Target: putative polyhydroxyalkanoate system protein from Parvularcula.

Target sequence: MARPVTVTISHEHSKEEARRRLDEGIGKLTSQFGSLAKVKHDWRGDTLDFKVRAMMQSVNGNIDVFDDYVRITVVLPDLLAGMAEKVTNNIQKQGQILLEKK

Starting nanobody (VHH), numbered sequentially along the chain: QVQLQESGGGLVQAGGSLRLSCAASGNTFVVEDMGWYRQAPGKERELVASITILGIALYADSVKGRFTISRDNAKNTVYLQMNSLKPEDTAVYYCAAEYYYPDDDTASDNDDNIYWGQGTQVTVSS

Folding the sequences together gives this model.
Amino acid sequence: MARPVTVTISHEHSKEEARRRLDEGIGKLTSQFGSLAKVKHDWRGDTLDFKVRAMMQSVNGNIDVFDDYVRITVVLPDLLAGMAEKVTNNIQKQGQILLEKK
Amino acid sequence: QVQLQESGGGLVQAGGSLRLSCAASGNTFVVEDMGWYRQAPGKERELVASITILGIALYADSVKGRFTISRDNAKNTVYLQMNSLKPEDTAVYYCAAEYYYPDDDTASDNDDNIYWGQGTQVTVSS
């Protein structure tokens, strides 16, 4: 049974800048993983839909961008459901770094 | 157009070992991850083990420490060494190969890009 993980991260950017940073971040992940994992993404208005495929597992998710926060939802497959707390913590940490005001 | 041919199934007593092999043929350049699934009667097909082209493996919890997946990229062949077999390992084992075509880069829904073998029966008697 798949387990969704939802994380909210505040930001102080414009919506457009937040989207640019998220798009850049997902692009770096695509480049870093190469043949180990396939990362696909697509913008749907202010929502970034993404899928990560590796080792015959799919992790689907989306990022909703609002004026002062983003909401990240990740659906973990059953084999990875026990990692939900680690995934939550890592998303919170990496998202805060990506969306820091600088 | 990738064909998968499994071999190595059969009947074995509990505690015994079997080695499954699966050779891929055809347009194997598109093949990325390979793996083994199994399906017991009345149950859903489940992943047993998968392995990337770089040799990174993932195992179901129920087989960790007993099963080892490996692959020979030059032969386009994946193996499953099954040790310490238990009656609950009885199932049809299916070879699977995931393929990638570069023009499929959207995050829209399904990715049923898997070729399947016909399956090989493994029966573990107590």

All structures and binding outcomes described here were computed predictions, not measurements.

## Candidate 1: D105T

Against the target, the D105T variant was predicted to perform on par with the starting design. In CDR3, D105 had only grazed target K40 and H41, and threonine made no lasting contact, so there seemed little to lose. The starting sequence remained the working design.

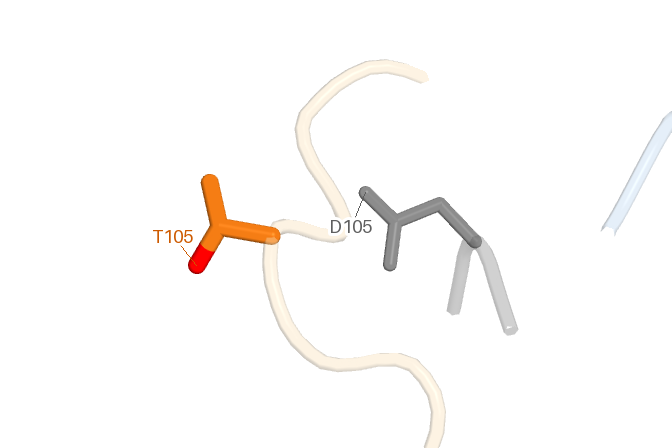
D105T, with the old binder laid onto the new pose, the old side chain gray and the new one orange; target residues, otherwise blue, are too distant to appear. Here and below, any dashes link polar atoms that lie close in one sampled model; the text follows the consensus of the predictions, so the two can differ.

## Candidate 2: D33Y

The D33Y form was predicted to grip the target far less tightly. In CDR1, D33 had hydrogen-bonded to the backbone of target M55 and packed against target M56. The mutant could not be placed reliably, perhaps because tyrosine was too bulky to preserve that arrangement. The mutation was dropped.

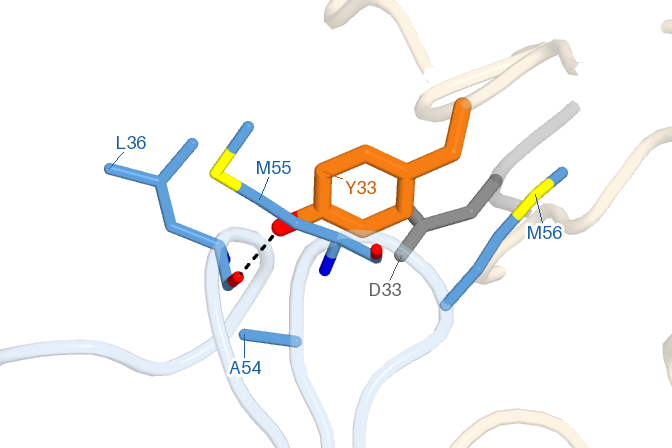
D33Y with target L36, A54, M55 and M56.

## Candidate 3: I56V and I114W

For I56V with I114W, predicted binding deteriorated sharply. I56 in CDR2 had lightly touched target L36 and M55, while I114 in CDR3 had brushed target R53. No dependable pose emerged, and those faint contacts did not explain the loss. Neither mutation was kept.

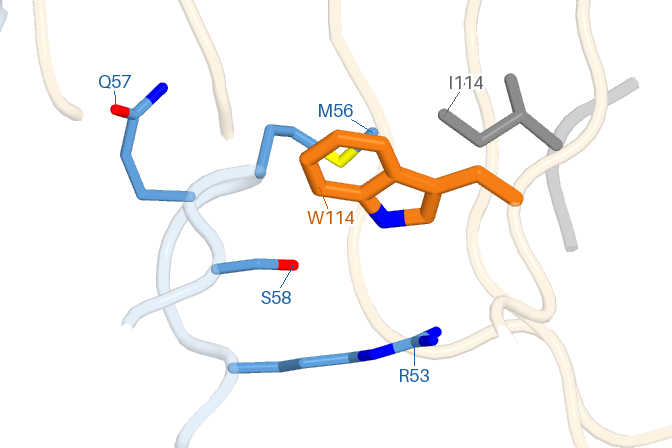
I114W with target R53, M56, Q57 and S58.

## Candidate 4: T52N

Variant T52N behaved as an improved binder in the prediction. In CDR2, threonine had only skimmed target L36 and M55, whereas asparagine packed against M55, as binder D33 and I56 now did too. A closer fit around this methionine may have outweighed the loss of binder E32's salt bridge to target K38 and binder A107's packing on target K40 and H41. This became the working design.

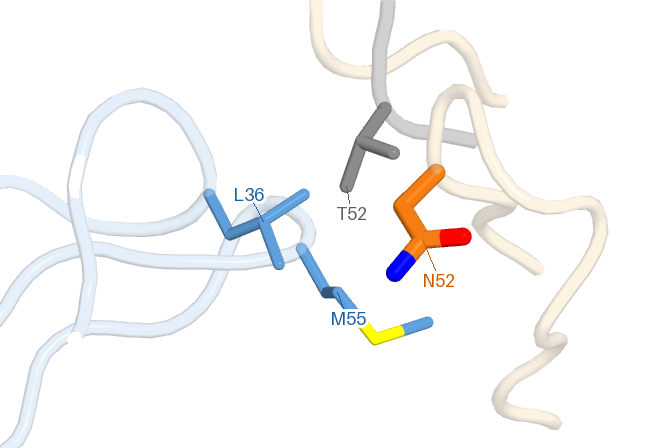
T52N with target L36 and M55.

## Candidate 5: Y100W and T106K

The Y100W/T106K variant was predicted to perform better than the working design. In CDR3, tryptophan gave up tyrosine's hydrogen bond to the target R53 backbone but spread across target S35 through K38 and R53. Binder K106 just reached target K40, H41 and D42, where threonine had made no steady contact.

The backbones of binder Y101 and D104 also gained hydrogen bonds to target K38, and D104 formed a salt bridge with target K40. The loop appeared better seated, though neither mutation could be credited alone. Both were carried forward.

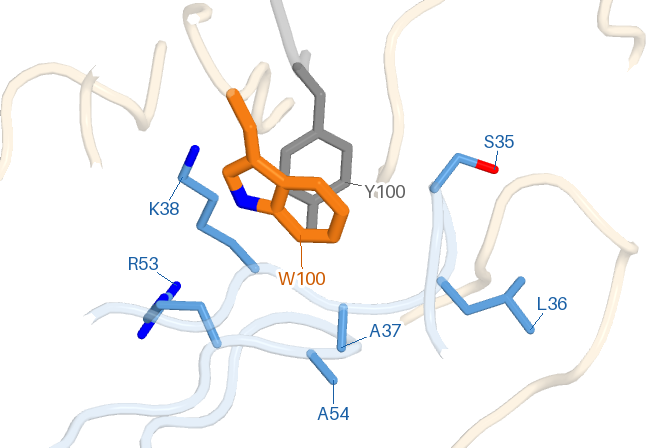
Y100W with target S35 through K38, R53 and A54.

## Candidate 6: L58F and S108F

The L58F/S108F form had a much weaker predicted grip. In CDR2, F58 kept leucine's contacts with target Q57 and L79 but traded M55 for L80. In CDR3, previously unengaged position 108 now lay against target K40 through D42 and D49 through K51. However, binder D104 and D105 lost their backbone hydrogen bonds to target K38 and H41, suggesting that added bulk displaced the loop. The pair was discarded.

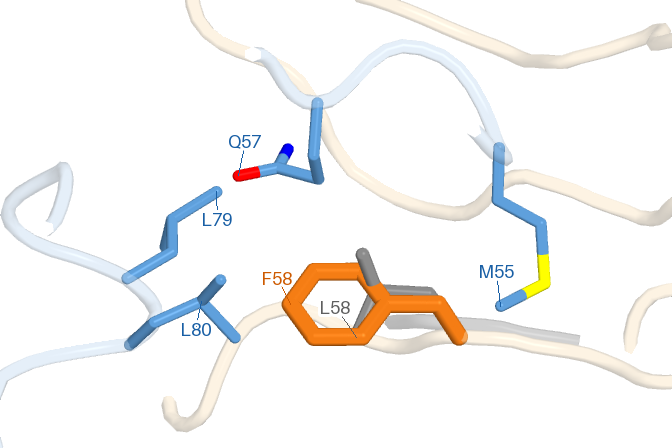
L58F with target M55, Q57, L79 and L80.

## Candidate 7: E98Y

The takeaway for E98Y was a steep fall in predicted binding. In CDR3, E98 had formed a salt bridge with target R53 and packed against target M56. Tyrosine touched both but lacked the charge, a likely cause of the decline. Binder Y37 also lost contact with target M56, and binder W100 with target L36. E98 was retained.

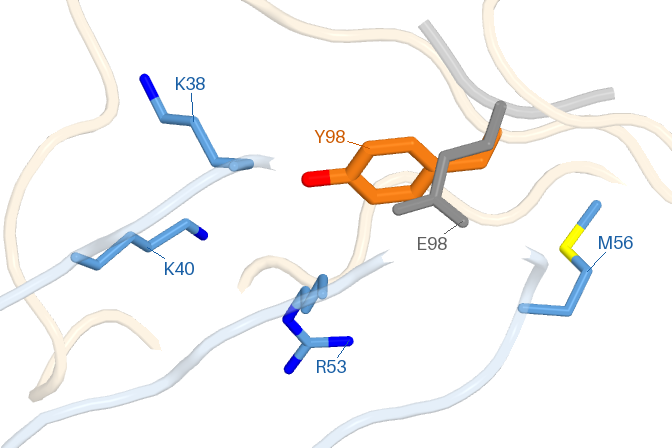
E98Y with target K38, K40, R53 and M56.

## Candidate 8: D33V and I114P

Variant D33V/I114P was modelled as a compromised binder. Binder V33 packed against target M55 and M56, but its nonpolar side chain could not replace aspartate's hydrogen bond to the M55 backbone. Binder P114, like isoleucine, scarcely reached target R53. The missing bond was a plausible cause, although proline could also have strained CDR3. Neither was adopted.

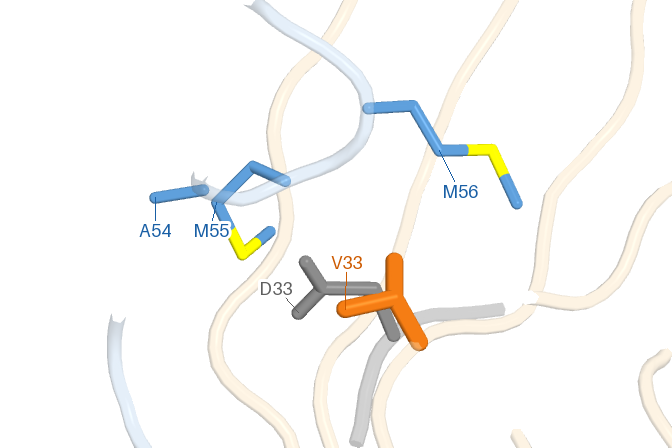
D33V with target A54, M55 and M56.

## Candidate 9: N52M and I56T

The N52M/I56T variant was predicted to perform far worse than the working design. In that design's model, binder N52 lightly touched target L36 and M55, and binder I56 grazed M55. The mutant yielded no trustworthy pose, leaving the cause unresolved. Both mutations were dropped.

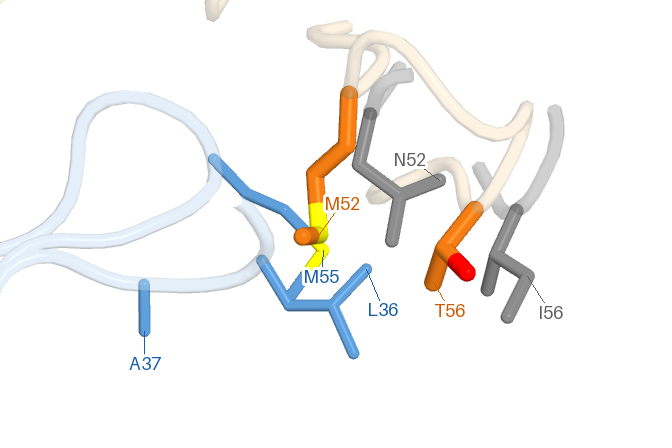
N52M and I56T with target L36, A37 and M55.

## Candidate 10: Y59G and S108A

The Y59G/S108A form was expected to grip less tightly. Before and after, CDR2 position 59 only brushed target L79, and binder position 108 had no stable partner. Elsewhere, gains in packing around target M55 and M56 came with losses at target S35 and F50. Glycine may have loosened the binder, but the contacts gave no clear explanation. The working design stood.

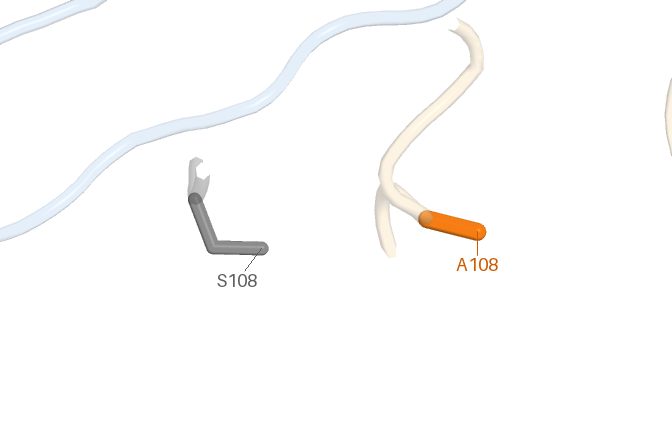
S108A, with the old binder laid onto the new pose and no target residue near enough to draw.

## Candidate 11: A57W and S108D

With A57W and S108D, computed binding deteriorated. In CDR2, tryptophan lost alanine's faint contact with target M55, while binder D108 only grazed target K40. Binder L58 and A107 lost their packing on target Q57 and F50, respectively, so the cost may have been indirect. Neither mutation was kept.

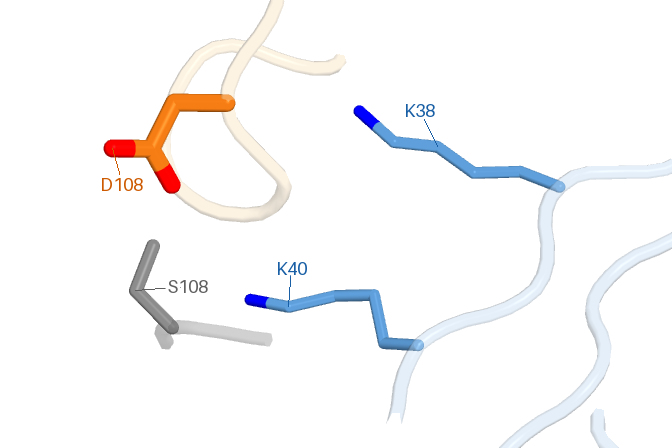
S108D with target K38 and K40, the old binder laid onto the new pose.

## Candidate 12: Y59S and E98D

Variant Y59S/E98D behaved as a weaker binder in the prediction. Binder D98 preserved the salt bridge to target R53 and packing on M56, and binder position 59 stayed marginal to target L79. Binder W100 lost packing on target S35 and gained a hydrogen bond to the target G34 backbone. The shorter acid may have shifted CDR3, but its effect could not be separated from Y59S. Both were discarded.

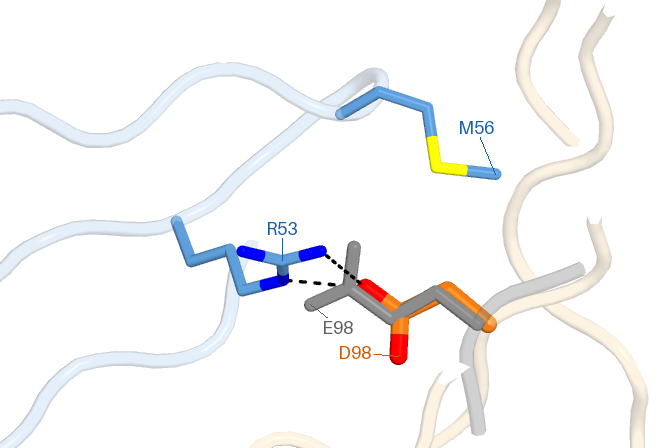
E98D with target R53 and M56.

## Candidate 13: E32H and S50E

Against the target, the E32H/S50E variant was predicted to perform worse than the working design. In CDR1, H32 retained only a trace of glutamate's packing on target S35. In CDR2, E50 still lay against target M55 and M56 but lost serine's hydrogen bond to the M55 backbone. That spot may need a small hydroxyl, though either mutation could have contributed. Neither was adopted.

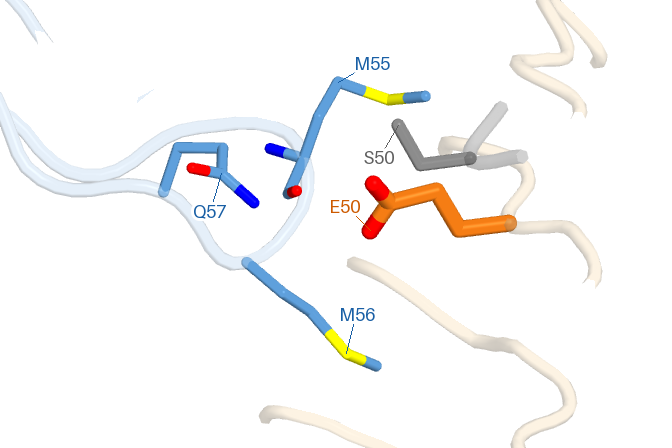
S50E with target M55, M56 and Q57.

## Candidate 14: E32N and W100Y

The E32N/W100Y form was predicted to grip more tightly. Binder N32 replaced packing on target S35 with a hydrogen bond to its backbone. The restored binder Y100 covered target S35 through K38, as tryptophan had, and hydrogen-bonded to the backbones of target L36 and R53. Polar groups pairing with exposed backbone plausibly helped, though neither mutation was tested alone. Both entered the working design.

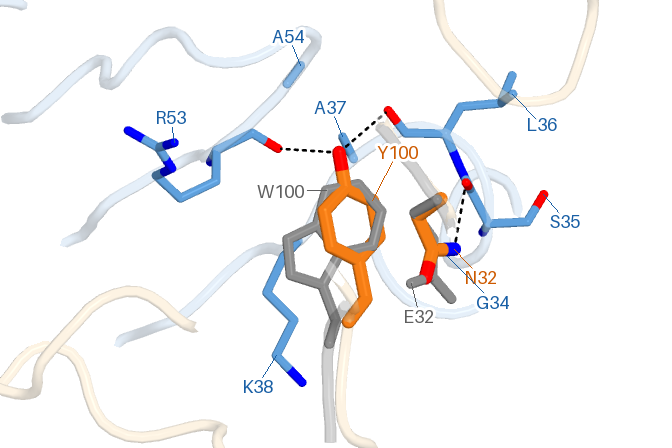
W100Y and E32N with target G34 through K38, R53 and A54.

## Candidate 15: L58V

For L58V, predicted binding declined. Binder L58 had packed against target Q57, L79 and L80, whereas valine contacted M55 and L79. The shorter side chain apparently could not span the same largely hydrophobic patch. Leucine stayed.

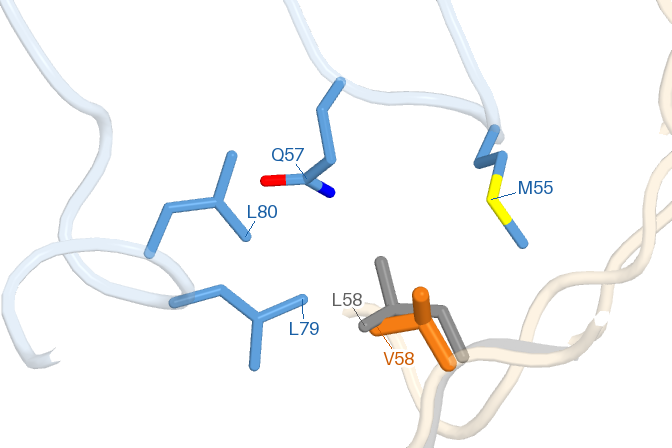
L58V with target M55, Q57, L79 and L80.

## Candidate 16: G35A

Variant G35A was modelled as equivalent to the working design. In CDR1, the added methyl turned a glancing contact with target M56 into packing, but binder A96 lost its own contact with that methionine. One contact may simply have replaced another. The mutation was not carried forward.

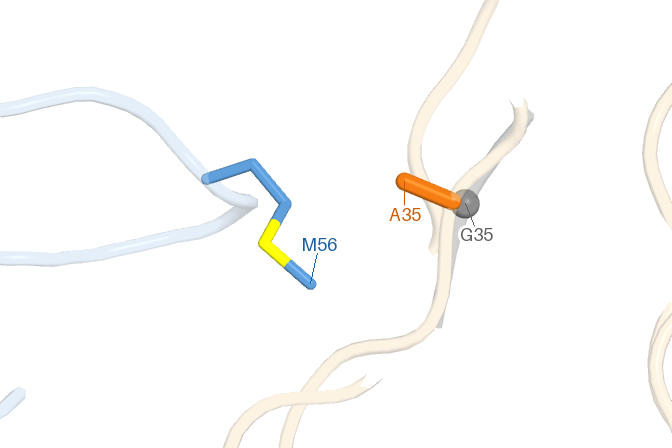
G35A with target M56.

## Candidate 17: E98Y

On the updated working design, the E98Y variant was again predicted to perform worse, though by less than before. Tyrosine packed against target R53 and M56 without glutamate's salt bridge, and binder A96 lost contact with M56. The repeat supported a preference for negative charge here. E98 was retained.

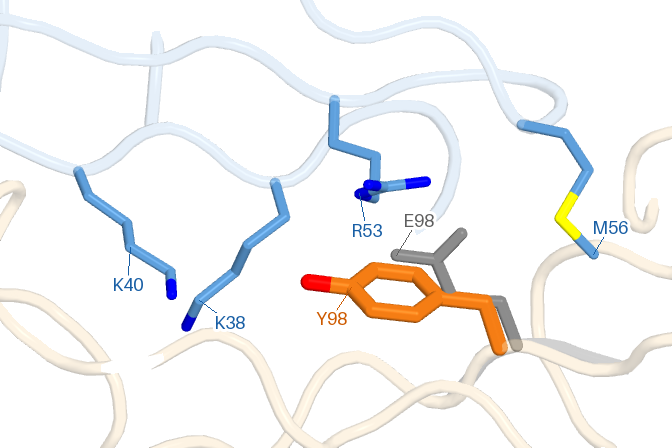
E98Y with target K38, K40, R53 and M56.

## The final design

The best design was candidate 14, which differed from the start by E32N, T52N and T106K. It was predicted to bind far better than the starting nanobody, with moderate confidence in the modelled interface.

Final sequence: QVQLQESGGGLVQAGGSLRLSCAASGNTFVVNDMGWYRQAPGKERELVASINILGIALYADSVKGRFTISRDNAKNTVYLQMNSLKPEDTAVYYCAAEYYYPDDDKASDNDDNIYWGQGTQVTVSS

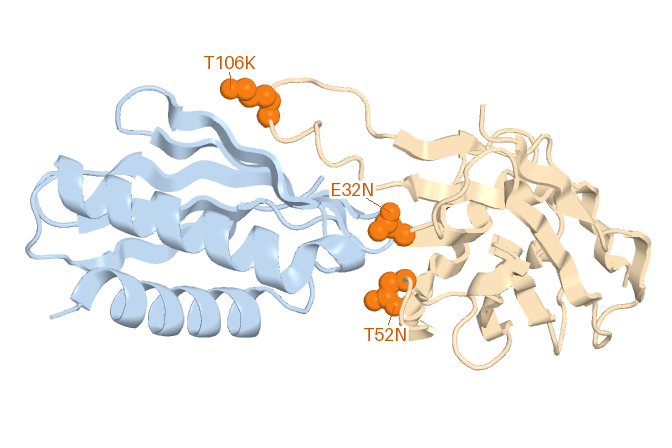
The final complex, with the target pale blue, the binder pale orange and side chains that differ from the start as orange spheres.

## What the target wanted

The predictions favored surrounding target M55 and M56 with both packing and hydrogen bonds. Small polar side chains at binder D33 and S50 bonded to the M55 backbone, while binder Y37, A96 and E98 helped enclose M56. Asparagine was preferred to threonine at binder position 52. Binder L58 supplied hydrophobic reach toward target L79 and L80, and binder L54 covered target L36.

They also favored polar partners for the backbone around target S35 and L36, provided by an amide at binder N32 and a hydroxyl-bearing ring at Y100. The target's basic strands were met by CDR3 acids: E98 with target R53, D104 with target K40, and D112 with target K51 and R53. The CDR3 backbone added hydrogen bonds to target K38, H41 and D42.

The clearest things to avoid were tyrosine at binder position 33 or 98 and valine at 58. Changes at binder positions 50, 56, 57, 59, 108 and 114, along with N52M, weakened predicted binding but were tried only in pairs, so their individual costs remained uncertain. Added packing was generally disfavored when it displaced the hydrogen bonds at target M55 or along the CDR3 backbone, or binder E98's salt bridge.